Engineer: The target is a Flavobacterium protein-tyrosine-phosphatase: MWFFTKQKPILSRLIPEGYVDIHSHLLPGIDDGCASWEETQMRCAELKALGIHHFTATPHIMAGVWHNNRATIEPLAQSFSDHIALESSSLHWAAEYMLDAEFTQKLQEGPLCTLKENLVLVEMSYQQPPLALYDWLFELQVEGYRPVLAHPERYNFYHGKMEEYRRLKKAGCLFQLNLPALTGYYGWPVLKTAALLLNEGLYDYSGTDVHHEKHVQALSQPLAVKNEKAVVELLQKNVDFYTK

The starting minibinder is: MKISIEELFENLPHEAQIATFSLLDDNGYDDFDELEFTVDELRELLPALRENYPDVDFDDMEEFLNQQ

Predicted complex (target, then binder):
């Protein structure tokens, strides 16, 4: 057996100027991300050292666990510059909505905390897709929003089922890749799935989903997928996200 | 006889799993769910892994293969 290998670039070295991270947990004390402004400052400095200067804080909103809304998120996000020197960096904020039973009530009450325009970042439980998944995706779009499904590669109940991912895309979902998946941080089954989704061109955006230092460290590892061109093209989709 | 990728990876530390995945992916192995190797084939793979990932520990892989 003959094996040829290609030396892989460090993932963070592929991050383009103007890249906007659309998925992070940097706001302190609001979810399972940063616990304090000191942690927020450390994570931001670490991300800046990797070439990420534009952040979107997307704290969890999840029934029975994190009861966040605009009133809890916006004031905390607005105080960010009192604690973190932005200089040429920027902070935007939104939310990461769990598709759960309380989601439909939040949709009725509106307006949702969007990434920009009508884009809403959503996630599912890792145990199973909600029974009403496609009903909720439809209702979200009827209300004028567009779902951005976070980290589709991380749902093990879809692994080996590419037709389910194509069905989500056909139903109107945009896909956001978690960058640590590309270096194997979440393990080889997630890495394999990320590679398959990337090669089929199903991703629309990327983000870090940073909660702690190890997520940032994962970005400093060698790329573990062969399709560097597709990674570079995908990263470009996040460039100037808020100014285009 | 033949060893599945799942069985091999169950006996490897995380970094060795990722390095092995990356090498196989580079060499056109795309169907990991059905991928199987003989012990001899994996023994041929081991030197390539050590050469291309000198900072990754493959001693657990060698030990696993020696016990087959």
């Amino acid at each position: 057996m003959w094996f040829f290998t290609k030396q892989k670039p460090i993932l963070s070295r592929l991050i383009p100027e103007g890249y906007v991270d659309i998925h992070s947990h940097l706001l302190p004390g609001i979810d399972d991300g940063c616990a304090s402004w000191e942690e927020t400052q450390m994570r931001c400095a670490e991300l800046k050292a990797l070439g990420i200067h534009h952040f979107t804080a997307t704290p969890h909103i999840m029934a029975g666990v994190w009861h966040n809304n605009r009133a809890t998120i916006e004031p905390l996000a607005q105080s960010f510059s009192d604690h973190i020197a932005l200089e040429s960096s920027s902070l935007h904020w939104a939310a990461e909505y769990m598709l759960d039973a309380e989601f439909t009530q939040k949709l009725q009450e509106g307006p949702l905390c969007t990434l920009k325009e009508n884009l809403v970042l959503v996630e599912m439980s890792y145990q199973q897709p909600p029974l009403a998944l496609y009903d909720w995706l439809f209702e979200l779009q009827v209300e004028g929003y567009r779902p951005v499904l976070a980290h589709p590669e991380r749902y093990n109940f879809y692994h080996g089922k590419m037709e389910e991912y194509r069905r989500l895309k056909k139903a109107g979902c945009l896909f956001q890749l978690n960058l640590p998946a590309l270096t194997g941080y979440y393990g080889w089954p997630v890495l394999k799935t990320a590679a398959l989704l990337l090669n089929e061109g199903l991703y629309d955006y990327s983000g870090t989903d940073v909660h702690h230092e190890k997520h940032v460290q994962a970005l400093s590892q060698p790329l573990a997928v062969k399709n560097e061109k597709a990674v570079v093209e995908l990263l470009q989709k996040n460039v100037d996200f808020y100014t285009k | 006889m033949k060893i599945s990728i799942e069985e091999l990876f169950e006996n490897l530390p995380h970094e060795a799993q990722i390095a092995t995945f990356s090498l196989l992916d580079d060499n056109g192995y795309d169907d990991f769910d059905e991928l199987e190797f003989t012990v001899d084939e994996l023994r041929e793979l081991l030197p390539a892994l050590r050469e291309n990932y000198p900072d990754v520990d493959f001693d657990d892989m060698e030990e696993f293969l020696n016990q087959q």

Analyst: All structures and binding changes here are computed predictions, not measurements.

Engineer: The first design is Phe9→Ser + His14→Phe. Binder Phe9, in helix 1, rests against target Trp188, while His14, in helix 2, hydrogen-bonds to the backbone of target Gly184. What is expected relative to the starting design, our reference?

Analyst: Binding is likely to be severely impaired. No reliable bound arrangement emerges, so the new contacts are unknown. Losing an aromatic partner for the tryptophan, the hydrogen bond, or both could be responsible.

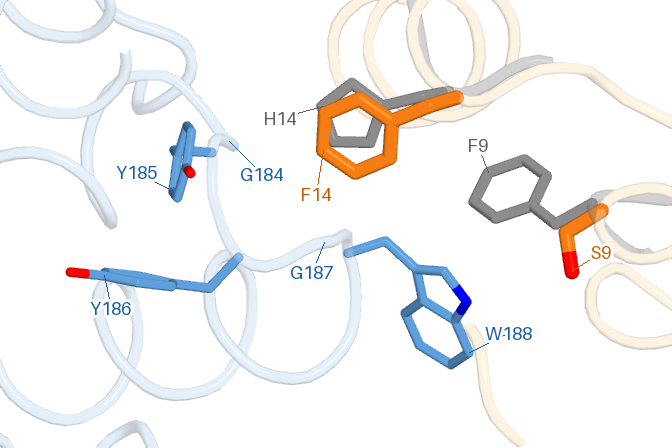
Phe9→Ser + His14→Phe near target Gly184 and Trp188, with old side chains gray, new ones orange and target residues blue. Throughout, dashed lines are the polar contacts of just the one model drawn; the description keeps to bonds found in a majority of the models.

Engineer: Binder Asp26, in helix 2, hydrogen-bonds to target Thr5 and forms a salt bridge with target Lys8. True or false: Asp26→Glu would outperform the reference.

Analyst: False, the two are predicted to tie, so the reference stays. Glutamate keeps the salt bridge and trades the hydrogen bond for contact with target Lys6. Preserving the charge may be enough.

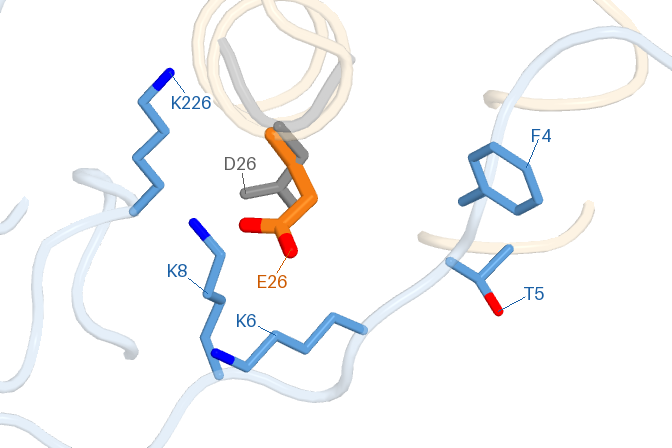
Asp26→Glu beside target Thr5, Lys6 and Lys8.

Engineer: Binder Ile5, in helix 1, only grazes target Trp188. Does Ile5→Trp make a stronger binder or a weaker one?

Analyst: A weaker one, by prediction. The new tryptophan and binder Gln17 both settle against target Trp188, so the contacts don't explain the decline.

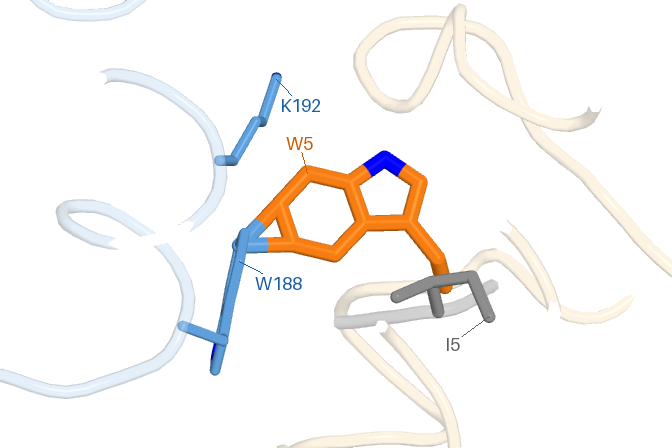
Ile5→Trp near target Trp188 and Lys192.

Engineer: Binder Ala48, in helix 3, touches target Phe3. What is the expected outcome of Ala48→Gln?

Analyst: Likely comparable to the reference, and it isn't kept. Glutamine hydrogen-bonds to the backbone of target Met1 and Phe3 and lies against target Trp2 and Phe3. The cost of immobilizing a flexible polar side chain may offset those gains.

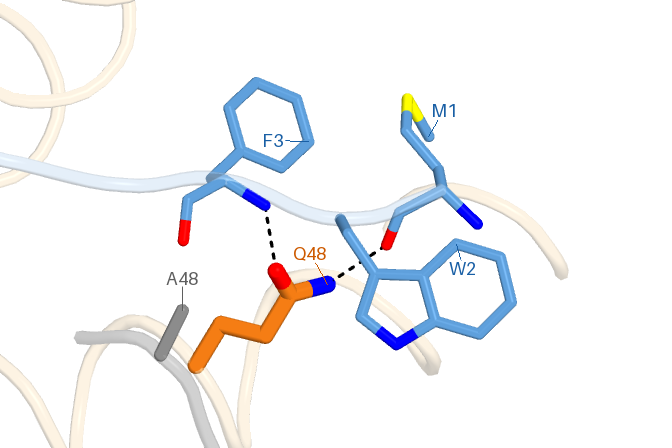
Ala48→Gln alongside target Met1, Trp2 and Phe3.

Engineer: Asp26→Ile + Phe32→Trp changes the acid paired with target Lys8 and a loop residue leaning on target Lys192. True or false: it would outperform the reference.

Analyst: False, it is predicted to underperform. Isoleucine touches target Phe4, Lys6, Lys8 and Lys226, while tryptophan keeps the loop's contact. Removing a negative charge among lysines is a plausible cause, though neither mutation is tested alone.

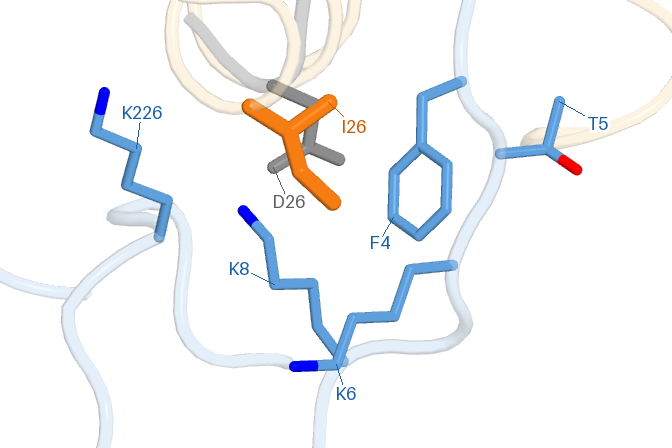
Asp26→Ile among target Phe4, Lys6, Lys8 and Lys226.

Engineer: Asp26→Glu + Asp33→Gln alters that same acid and a loop aspartate that forms a salt bridge with target Lys192. Stronger or weaker?

Analyst: Weaker, as modelled. Binder Glu26 still pairs with target Lys8, but the glutamine hardly reaches target Lys192. Since Asp26→Glu alone ties, the loop's lost salt bridge is the likelier cause.

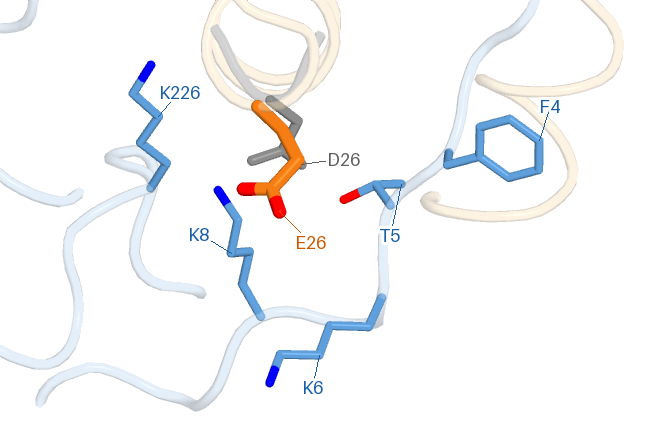
Asp26→Glu near target Thr5 and Lys8.

Engineer: Phe9→Met replaces the helix 1 ring resting on target Trp188. What is expected for binding?

Analyst: Likely improved, and this design becomes the reference. Methionine keeps the contact, binder Gln17 and Phe32 also meet target Trp188, and binder Ile18 reaches target Gly187. A flexible hydrophobic chain may let its neighbours fit more closely around the tryptophan.

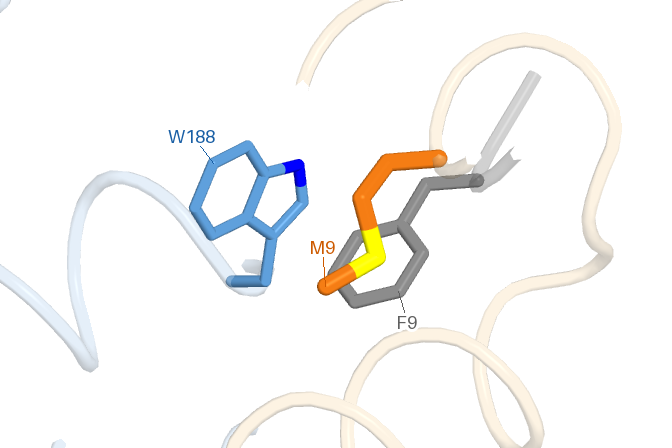
Phe9→Met beside target Trp188.

Engineer: In helix 2, binder Ile18 sits against target Gly184, Gly187, Trp188 and Leu191, and binder Asp25 hydrogen-bonds to the backbone of target Lys226. True or false: Ile18→Phe + Asp25→Tyr would outperform the new reference.

Analyst: False, it is predicted to fall far short, with no dependable placement on the target. The phenylalanine may be too bulky for that close fit, or the tyrosine may disrupt the backbone bond.

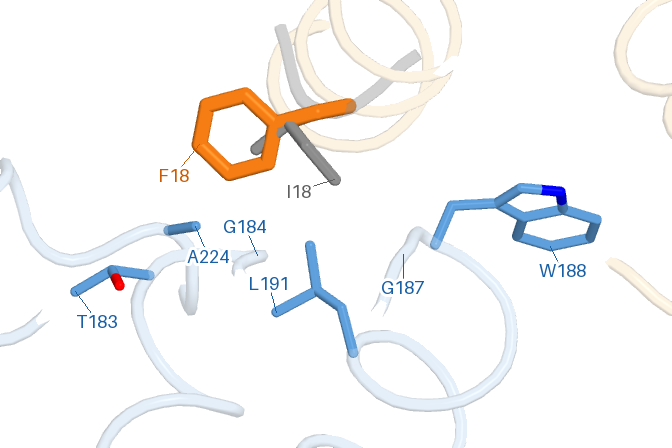
Ile18→Phe among target Gly184, Gly187, Trp188 and Leu191.

Engineer: Binder His14 bonds to the backbone of target Gly184 and touches target Tyr185. Further along helix 2, Phe21 lies against target Leu191 and Lys192. Is His14→Tyr + Phe21→Asp stronger or weaker?

Analyst: Much weaker in the prediction. Tyrosine contacts target Tyr186 and Gly187 without the original hydrogen bond, and aspartate hydrogen-bonds to target Trp188 in place of the ring's contacts. Binder Ser22 also loses target Ala224. A charge probably suits this hydrophobic patch poorly, although either mutation could contribute.

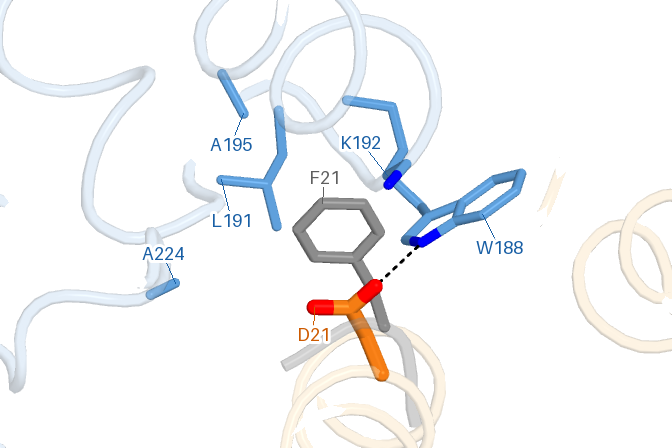
Phe21→Asp near target Trp188, Leu191 and Lys192.

Engineer: Phe21→His + Asp25→Thr changes that same ring and the acid bonded to target Lys226. What is the expected outcome?

Analyst: Likely greatly impaired. Histidine hydrogen-bonds to target Trp188 and keeps target Leu191, but loses target Lys192. Threonine touches target Lys226 without the backbone bond, and binder Ser22 loses hydrogen bonds too. Both designs that make position 21 more polar fare badly, suggesting a hydrophobic preference, but each carries another mutation.

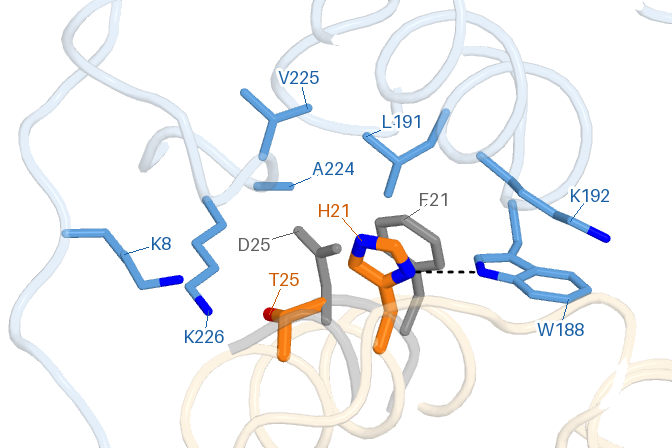
Phe21→His + Asp25→Thr with target Trp188, Leu191, Lys192 and Lys226.

Engineer: Binder Gly28, in a loop, just brushes target Lys226, and binder Glu44, in helix 3, has no persistent target contact in the reference. True or false: Gly28→Ile + Glu44→Tyr would outperform it.

Analyst: False, predicted binding is far poorer. Neither new residue consistently reaches the target, so the contacts offer little explanation. Perhaps the loop needs a backbone shape that glycine adopts easily.

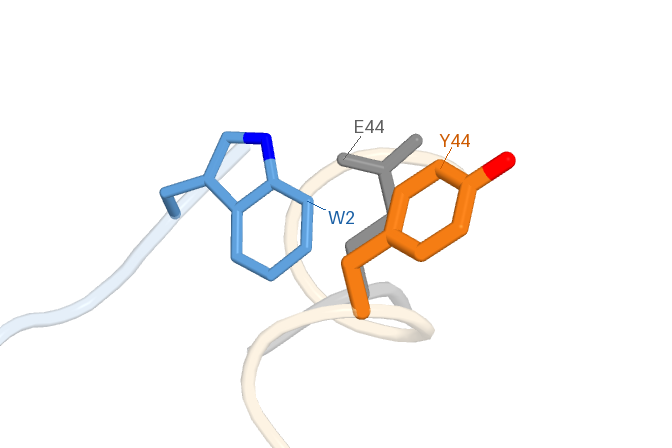
Glu44→Tyr shown with target Trp2.

Engineer: Binder Leu45, in helix 3, rests on target Phe3. Is Leu45→Met stronger or weaker?

Analyst: Neither; it is expected to bind about equally, so leucine stays. Methionine keeps that contact, binder Ala48 loses it, and binder Ile5 and Glu6 gain target Trp188. A similarly sized hydrophobic chain seems to serve as well.

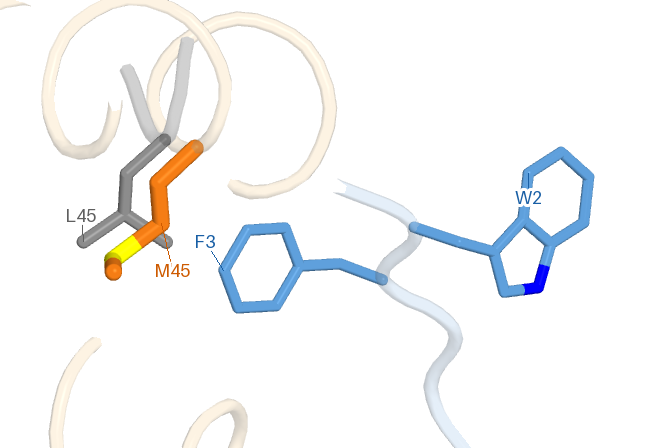
Leu45→Met beside target Trp2 and Phe3.

Engineer: Asp25→Glu + Arg43→Tyr lengthens the acid bonded to target Lys226 and replaces a helix 3 residue with no lasting target contact. What is expected?

Analyst: Likely improved binding, and both mutations enter the reference. Glutamate keeps the backbone bond and packing, tyrosine makes no regular contact, and binder Ser22 loses its hydrogen bond to target Lys8. The contacts don't account for the gain. The longer acid may reach more comfortably, but neither mutation can be credited alone.

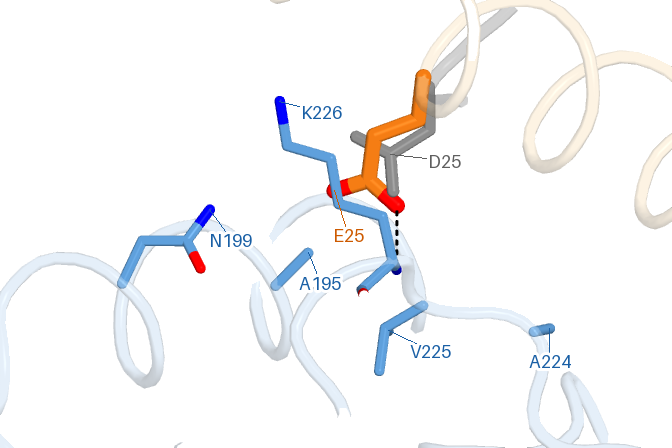
Asp25→Glu near target Ala224, Val225 and Lys226.

Engineer: Binder Leu23, in helix 2, touches target Phe3 and Thr5. True or false: Leu23→Phe would outperform the updated reference.

Analyst: True, it is predicted to, and it becomes the reference. The new ring lies against target Phe3, and binder Phe21 gains target Trp188. Binder Asp26 trades its hydrogen bond to target Thr5 for packing against target Lys6 and Lys8. Contact between the aromatic rings may seat the helix better.

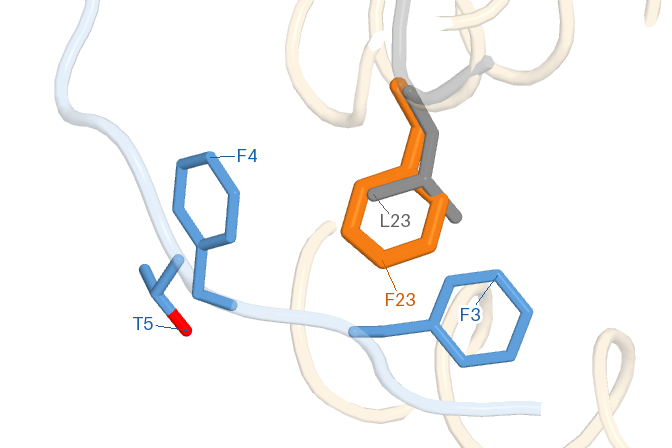
Leu23→Phe beside target Phe3, Phe4 and Thr5.

Engineer: Binder Gln17, in helix 2, leans on target Trp188, and binder Leu45 on target Phe3. Is Gln17→Met + Leu45→Phe stronger or weaker?

Analyst: Far weaker, as computed. Both keep their partners, and methionine adds target Gly187. Binder Glu6 gains polar contacts, but binder His14 loses its backbone bond and binder Ile18 loses target Gly187 and Trp188. Either replacement might nudge helix 2 out of place.

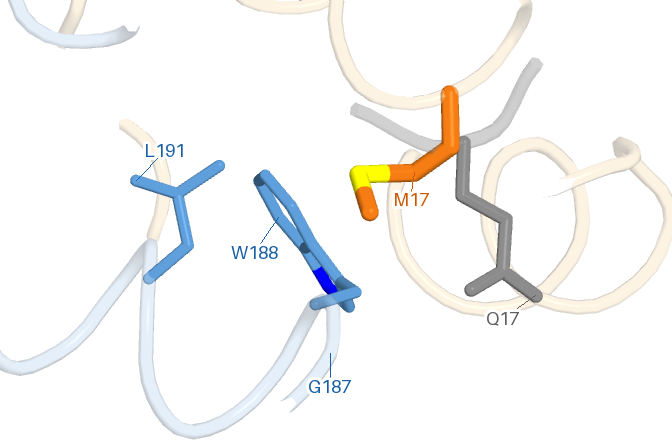
Gln17→Met near target Gly187, Trp188 and Leu191.

Engineer: What is expected from Leu45→Ile alone, at that same contact with target Phe3?

Analyst: Likely comparable to the reference, which stands. Isoleucine holds the contact, while binder Ile5 gains target Trp188 and binder Phe37 loses target Met1. The position appears to accept several medium-sized hydrophobic shapes.

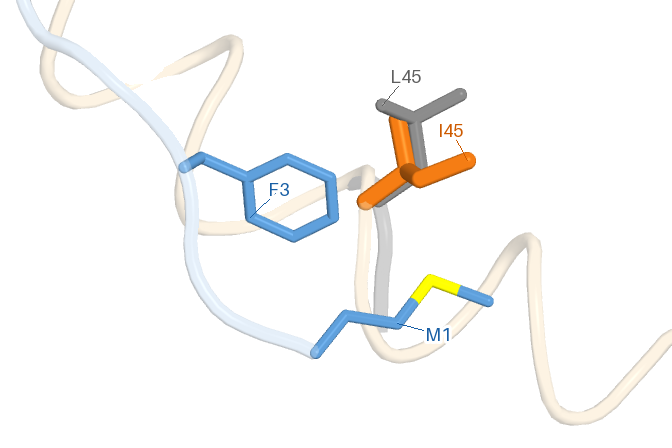
Leu45→Ile alongside target Met1 and Phe3.

Engineer: Which design is best overall?

Analyst: The one carrying Phe9→Met + Leu23→Phe + Asp25→Glu + Arg43→Tyr. It is predicted to bind far better than the start, with a confidently modelled interface.

Its sequence is: MKISIEELMENLPHEAQIATFSFLEDNGYDDFDELEFTVDELYELLPALRENYPDVDFDDMEEFLNQQ

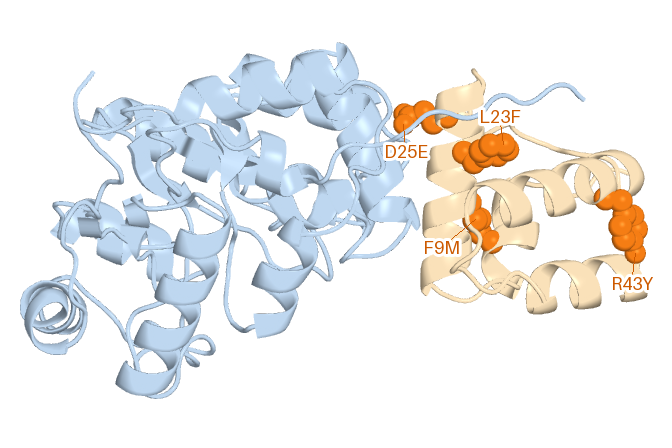
The final complex, with the target pale blue, the binder pale orange and side chains that differ from the start as orange spheres.

Engineer: What does this target want from a binder?

Analyst: The predictions favor covering two hydrophobic patches, with helix 2 spanning both. Around target Trp188 and Leu191, the binder supplies flexible Met9, branched Ile18 and aromatic Phe21, with Gln17 alongside. At target Phe3, the preference is for an aromatic ring at binder position 23, supported by leucine, methionine or isoleucine at 45.

They also favor keeping the surrounding polar contacts: acids at binder positions 26 and 33 for target Lys8 and Lys192, an acid at 25 for the backbone of target Lys226, and binder His14 for the backbone of target Gly184.

They discourage tryptophan at binder position 5. With less certainty, since the mutations come in pairs, they discourage polar residues at 21, neutralizing those acids, bulkier rings at 14 or 18, and replacing binder Gly28. Modest changes that preserve existing contacts generally fare best, and extra contacts alone do not ensure better predicted binding.